Biochemist: How does a small protein grip a surface crowded with lysines and arginines, whose charged tips are already content in water? That is the problem a minibinder faces on this HTH myb-type domain-containing protein from Rhizophagus.

The target is MSKVTKEPLFTKEADKSIIDCMVNQGYETLYPNNHFAEIEKVIPEYKAKRIRQRWVDKLKPGLNRDRLSKEEKEFVVQWIKKNLGPNDEIKWKDLISDMEEEFHTLRPDNIPKNYWYTLQRKLLSKISHNEELTPLQILSLLSPNPQLTG

The starting binder is SPEPELDDDDIMEMFELLNEIGDTQDPAERERLIDKLMNLLDRMVDEAGGNENVIMAIFGLFEYGLEDLNGDAFDDLRRRYREFRAQVERELQ

The two are predicted to dock like this:
């Protein structure tokens, strides 16, 4: 039996439901570990992961989607250098929180992520390497050889 | 002598267009934005001048940005991209 479920676009009504749950009903406080799963019960056509991604990238109040400043770009690189987790894991939520504290602006997850991936692809284009670079490899190529930094 | 490089403004515009496409609920506006995005992609590849490393970087960035666009509304964008990439790869042989 073939079961193909196509993911629908977020409608204005779905966005309003997410905002209502998170802002007006306080789901983050009521359900501190599973509020997106609880929102999925309200709008079951969307999976919790998609709801979370929509919230952090688009709906959360106060999001600043402007391009990163030079100071913010430098902060991202230095933060990752200091704070890589086990297996070169980057804790994006922690970076976003520390950027908010440092620059007083709330960033969507995708802005610093896009910048970091752009750094990787620009470096790959200069060294003829088709496989993804690890965070440690990226940091190594960015240190005192400025040919690869923008 | 200077080598072709990825233009930061083009990369940022690409990500901005992908974000707008994902947010737009009007199908006609989404198609206009998709056309604009595909024109940008075509120009970026053309400006790479046949440099395989730069072209593969452009494709990598575009595919990374596509990972966040889920649903049937983006099937045409994915098809257009696959066709474009295949054509470029044939030209690089």
């Amino acid at each position: 039996m073939s079961k193909v479920t196509k993911e629908p676009l977020f409608t204005k009504e779905a966005d309003k439901s997410i905002i209502d749950c998170m802002v007006n009903q306080g789901y983050e406080t009521l359900y501190p570990n599973n509020h997106f799963a609880e929102i999925e019960k309200v709008i079951p056509e969307y999976k919790a992961k998609r709801i979370r991604q929509r919230w952090v990238d688009k709906l959360k109040p106060g999001l600043n989607r402007d391009r990163l400043s030079k100071e913010e770009k430098e902060f991202v690189v230095q933060w990752i250098k200091k704070n890589l987790g086990p297996n070169d894991e980057i804790k994006w939520k922690d970076l976003i929180s520390d950027m908010e504290e440092e620059f007083h602006t709330l960033r969507p997850d995708n802005i610093p992520k896009n910048y970091w991936y752009t750094l990787q692809r620009k470096l790959l284009s200069k060294i003829s390497h088709n496989e993804e670079l690890t965070p440690l490899q990226i940091l190594s190529l960015l240190s005192p050889n400025p040919q690869l930094t923008g | 002598s200077p080598e072709p490089e990825l233009d930061d403004d083009d990369i940022m515009e690409m990500f901005e267009l992908l974000n707008e496409i994902g947010d737009t609920q009007d199908p006609a506006e989404r198609e206009r934005l998709i056309d604009k995005l595909m024109n940008l992609l075509d120009r970026m590849v053309d400006e790479a001048g046949g440099n395989e490393n730069v072209i593969m970087a452009i494709f990598g960035l575009f595919e990374y940005g596509l990972e966040d666009l889920n649903g049937d509304a983006f099937d045409d964008l994915r098809r257009r991209y696959r066709e474009f990439r295949a054509q470029v790869e044939r030209e690089l042989q």

Structural biologist: Every structure and binding outcome here comes from prediction, and none from measurement. At the start, binder helix 1 pairs acidic side chains with target R54, R67 and K122. Helix 3 lies along target N114 to S128, and the following loop reaches target K6, E7 and L9.

Biochemist: With that binder as the baseline, what does Y64->G in helix 3 do?

Structural biologist: It ranks far worse. Binder Y64 rests against target N114 and Y117, and with glycine no reliable binding pose emerges. Losing the ring probably costs packing, and glycine may also loosen the helix.

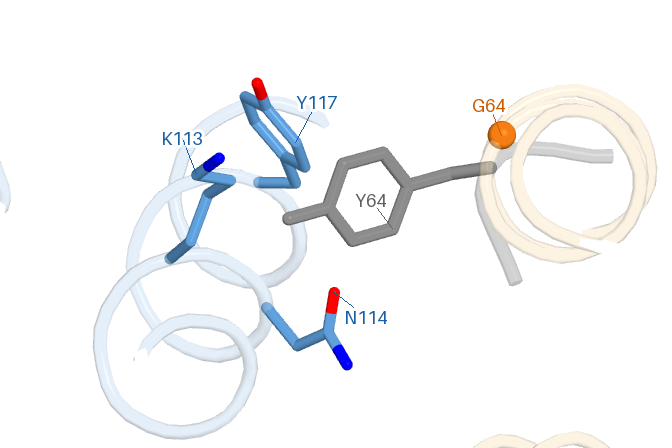
Y64->G near target K113, N114 and Y117, with the old side chain gray, the new orange and target residues blue. The close-ups each come from a single predicted structure, whose polar contacts are dashed; the discussion ignores those that don't recur across predictions.

Biochemist: What about M12->A, E13->K and E16->W in helix 1?

Structural biologist: Predicted affinity is lower. Binder A12 touches target R67 as methionine does, but E13's glancing contact and E16's salt bridge with that arginine disappear. Removing acids beside it plausibly hurts, though the mutations cannot be separated.

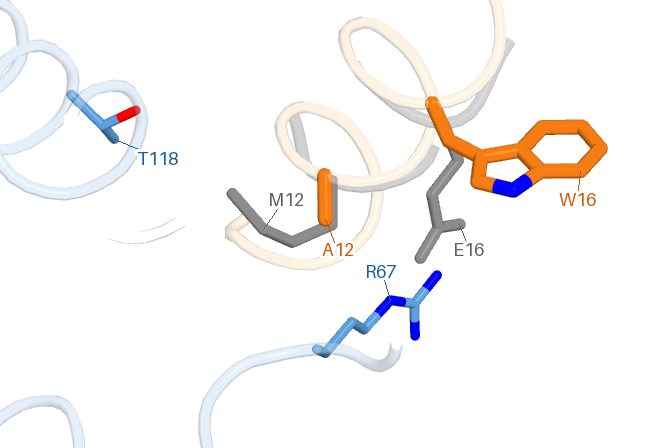
M12->A and E16->W with target R67 and T118.

Biochemist: And L6->F, L61->F and N70->D together?

Structural biologist: That variant is far inferior by the score. In the baseline, binder L61 in helix 3 nestles against target Y117, T118 and R121, while loop residues L6 and N70 touch target K122 and E7. The variant cannot be placed with confidence, so crowding by the new rings is only a guess.

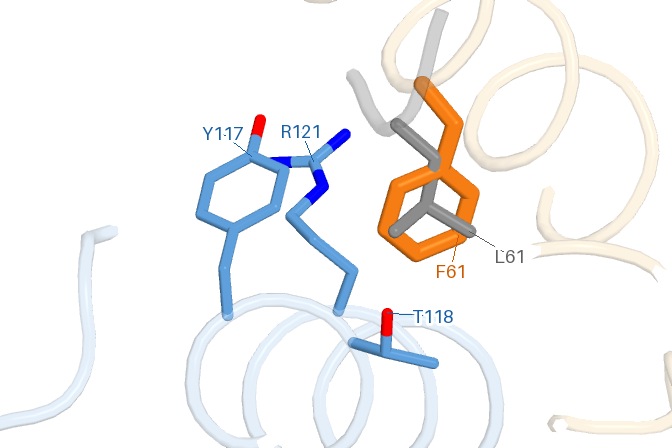
L61->F beside target Y117, T118 and R121.

Biochemist: How does Q25->W fare, in the loop after helix 1?

Structural biologist: It ranks better and becomes the baseline. Glutamine hydrogen-bonds to the target backbone at F10 and K12. Tryptophan gives that up, keeps the packing against T11 and K12, and adds both packing and a hydrogen bond with target D15. The backbones of binder G22 and D23 also gain hydrogen bonds to target R54. A broad ring carrying an NH donor seems to suit this spot.

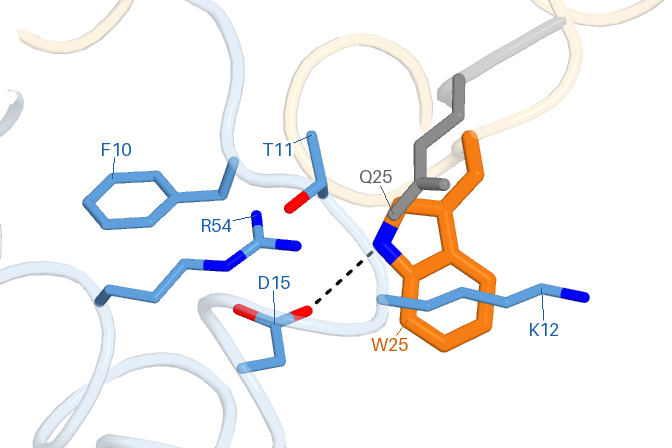
Q25->W among target F10, T11, K12, D15 and R54.

Biochemist: What happens with A57->R in helix 3?

Structural biologist: Predicted affinity is much lower. Alanine sits against target R121, whereas arginine contacts target S125 and K126 with the binder in a different pose. A long cation probably cannot fit so close to R121.

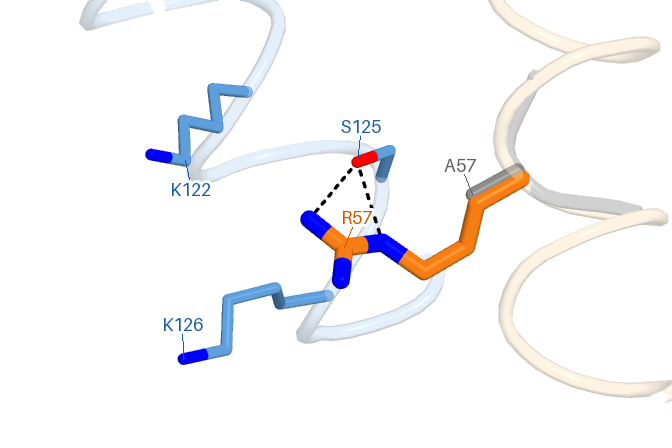
A57->R near target K122, S125 and K126, with the old binder overlaid on the new pose.

Biochemist: And A73->R, in the loop after helix 3?

Structural biologist: It ranks far worse. Either side chain touches target L9, so the local contact does not explain it. Elsewhere some polar contacts form, but binder N19 loses its hydrogen bond to target N110, and G22 and D23 lose theirs to target R54, suggesting a wider disturbance.

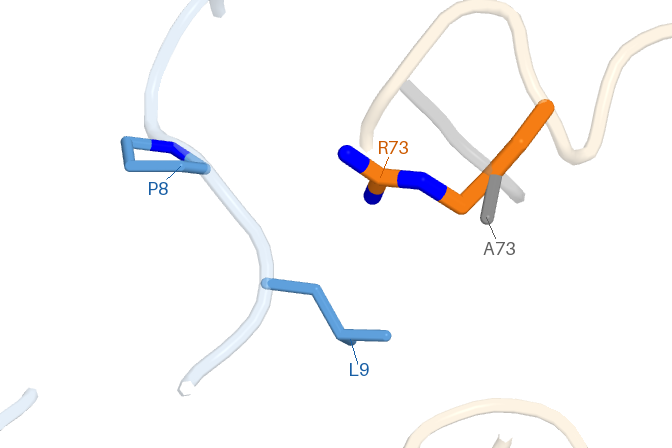
A73->R beside target P8 and L9.

Biochemist: What comes of pairing E16->A with W25->T?

Structural biologist: By the score, the pair is far inferior. No dependable complex is predicted. Both E16's salt bridge to target R67 and the ring that meets target T11, K12 and D15 are removed, and either loss could matter.

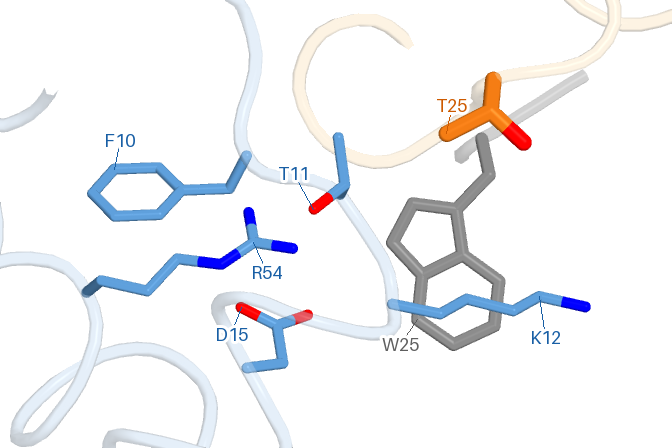
W25->T with target F10, T11, K12, D15 and R54.

Biochemist: How about M12->E with M56->R?

Structural biologist: This variant is superior by the score, and both mutations join the baseline. Binder E12 keeps methionine's contact with target R67 and adds a salt bridge to target K73. In helix 3, R56 retains the backbone hydrogen bond to target R121. The new charge pair is an appealing explanation, but it is not isolated, and a close approach between binder D68 and target D57 also disappears.

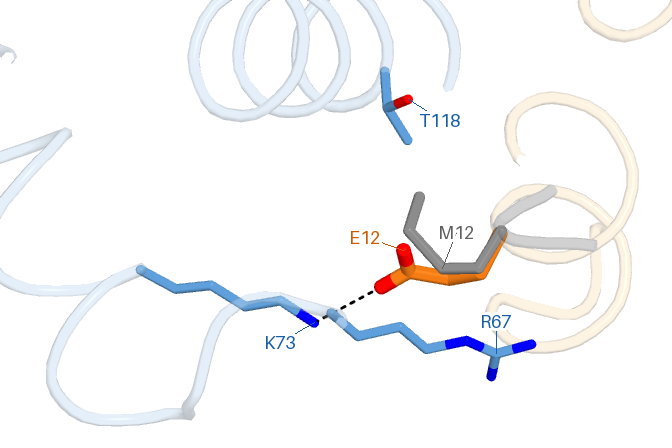
M12->E near target R67, K73 and T118.

Biochemist: What do E12->D, W25->T and N53->R do?

Structural biologist: Together they rank worse. The shorter D12 forms its salt bridge with target R67 instead of K73, and T25 touches target T11 and K12 but misses D15. In helix 3, R53 preserves asparagine's hydrogen bond to target S128. Lost reach toward K73 or D15 may be the cost.

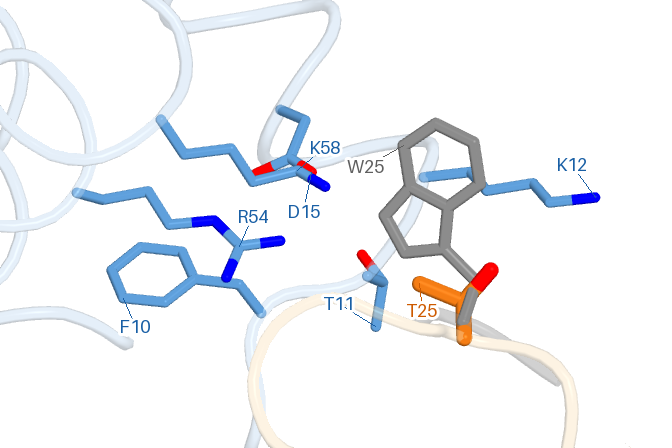
W25->T among target T11, K12, D15, R54 and K58.

Biochemist: And N53->Y, Y64->H and A73->G?

Structural biologist: Predicted affinity is higher, so all three carry forward. Binder Y53 trades the hydrogen bond to target S128 for packing that extends to H129 and N130. H64 keeps a ring against target N114 and Y117 and adds a hydrogen bond to N114. G73 only grazes target L9, but its neighbors N70 and D72 gain hydrogen bonds to the target, while binder D23 loses its salt bridge to target R54. Any of the three mutations could contribute.

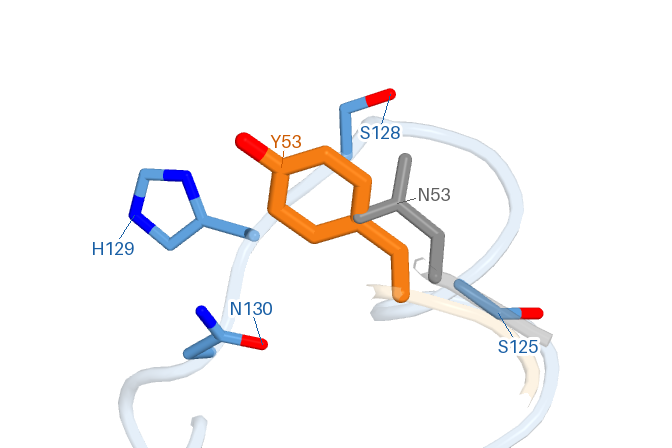
N53->Y alongside target S125, S128, H129 and N130.

Biochemist: What about Y53->D, R56->G and L61->F, all in helix 3?

Structural biologist: The combination ranks far worse. Binder D53 hydrogen-bonds to target S128 but gives up H129 and N130. R56 only brushes the target in this baseline, and G56 makes a backbone hydrogen bond to target R121. F61 has the same partners as leucine. Reduced packing, a floppier helix or the ring's bulk could each be responsible.

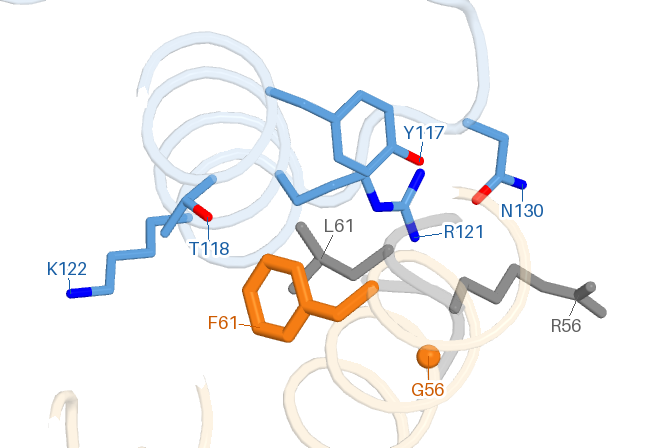
L61->F and R56->G with target Y117, T118, R121, K122 and N130.

Biochemist: How do N19->D, in helix 1, and Y53->R compare?

Structural biologist: Predicted affinity is about unchanged, and the baseline stays. Binder D19 exchanges a hydrogen bond to target N110 for salt bridges to target K58 and R65. R53 leaves target H129 and N130, touches I127 and hydrogen-bonds to S128. Gains and losses may cancel.

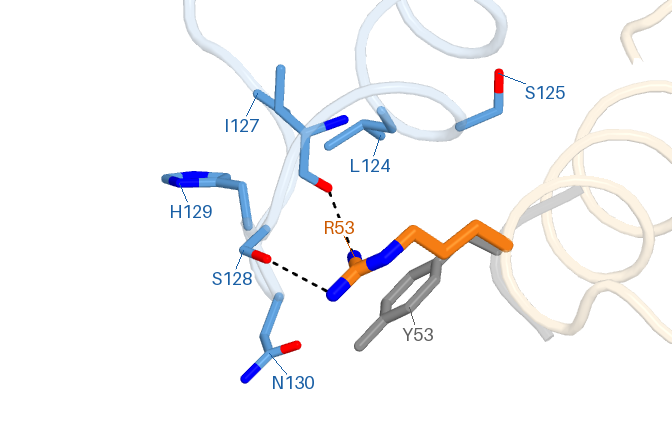
Y53->R near target S125, I127, S128, H129 and N130.

Biochemist: And E52->I, Y53->I and D75->E?

Structural biologist: That set is inferior by the score. Binder I52 loses a faint contact with target N130, and I53 keeps only target S125 and S128. Position 75, in helix 4, has no lasting contact either way. Binder A57 also loses its packing against target R121, so a looser fit along helix 3 is plausible.

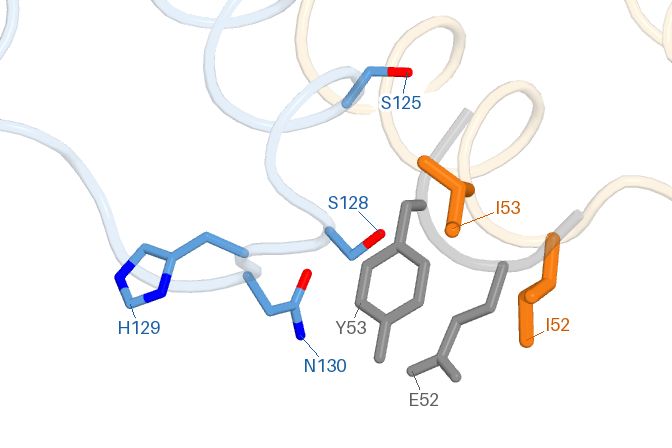
Y53->I and E52->I beside target S125, S128, H129 and N130.

Biochemist: What follows from E12->R with F15->L?

Structural biologist: Predicted affinity is much lower. Binder R12 drops the salt bridge to target K73 and puts positive charge beside target R67, which loses its bridges to binder D9 and E16. L15 still touches target N114, as phenylalanine does. Repulsion seems likely, though losing the ring may contribute.

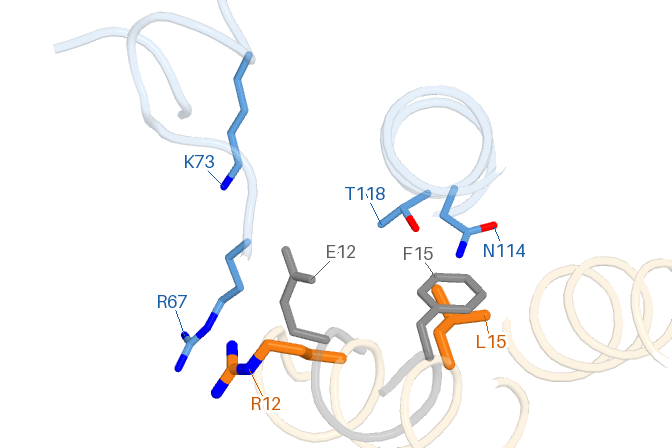
E12->R and F15->L with target R67, K73, N114 and T118.

Biochemist: And E52->S with F74->H?

Structural biologist: It ranks about level with the baseline, which is kept. Binder S52 gives up only a fleeting touch on target N130, and loop residue H74 rests on target L9 as phenylalanine does. Either ring may suffice there.

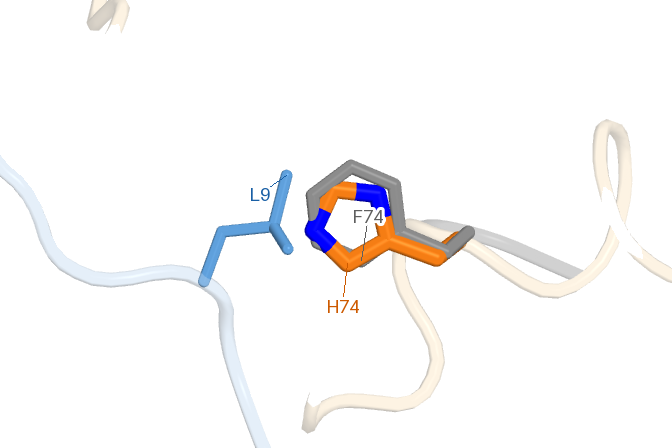
F74->H beside target L9.

Biochemist: Which design comes out best overall?

Structural biologist: The one carrying M12->E, Q25->W, N53->Y, M56->R, Y64->H and A73->G. It ranks far better than the start, and its interface is predicted with confidence.

Its sequence is SPEPELDDDDIEEMFELLNEIGDTWDPAERERLIDKLMNLLDRMVDEAGGNEYVIRAIFGLFEHGLEDLNGDGFDDLRRRYREFRAQVERELQ

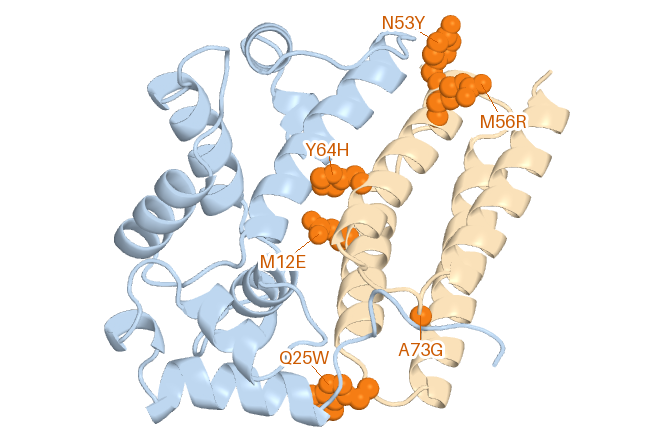
The whole final complex, with the target pale blue, the binder pale orange and side chains that differ from the start as orange spheres.

Biochemist: So what does this target want from a binder?

Structural biologist: The predictions favor an acidic face on helix 1, with D8 meeting target K122, D9 and E16 meeting R67, and E12 reaching K73. They favor tryptophan at binder position 25, against target T11, K12 and D15, the only gain traced to a single mutation. Along helix 3, the favored design has a broad ring at 53, a small side chain at 57, leucine at 61 and a polar ring at 64, though the evidence at 53 and 61 comes from combined mutations. Either phenylalanine or histidine at 74 can cover target L9.

The predictions argue against glycine at binder position 64 and arginine at 57 or 73, and less directly against a cation at 12 or losing the acid at 16. Arginine appears tolerable at 53 and 56, so even on this basic surface, the cost of a positive charge seems to depend on where it sits.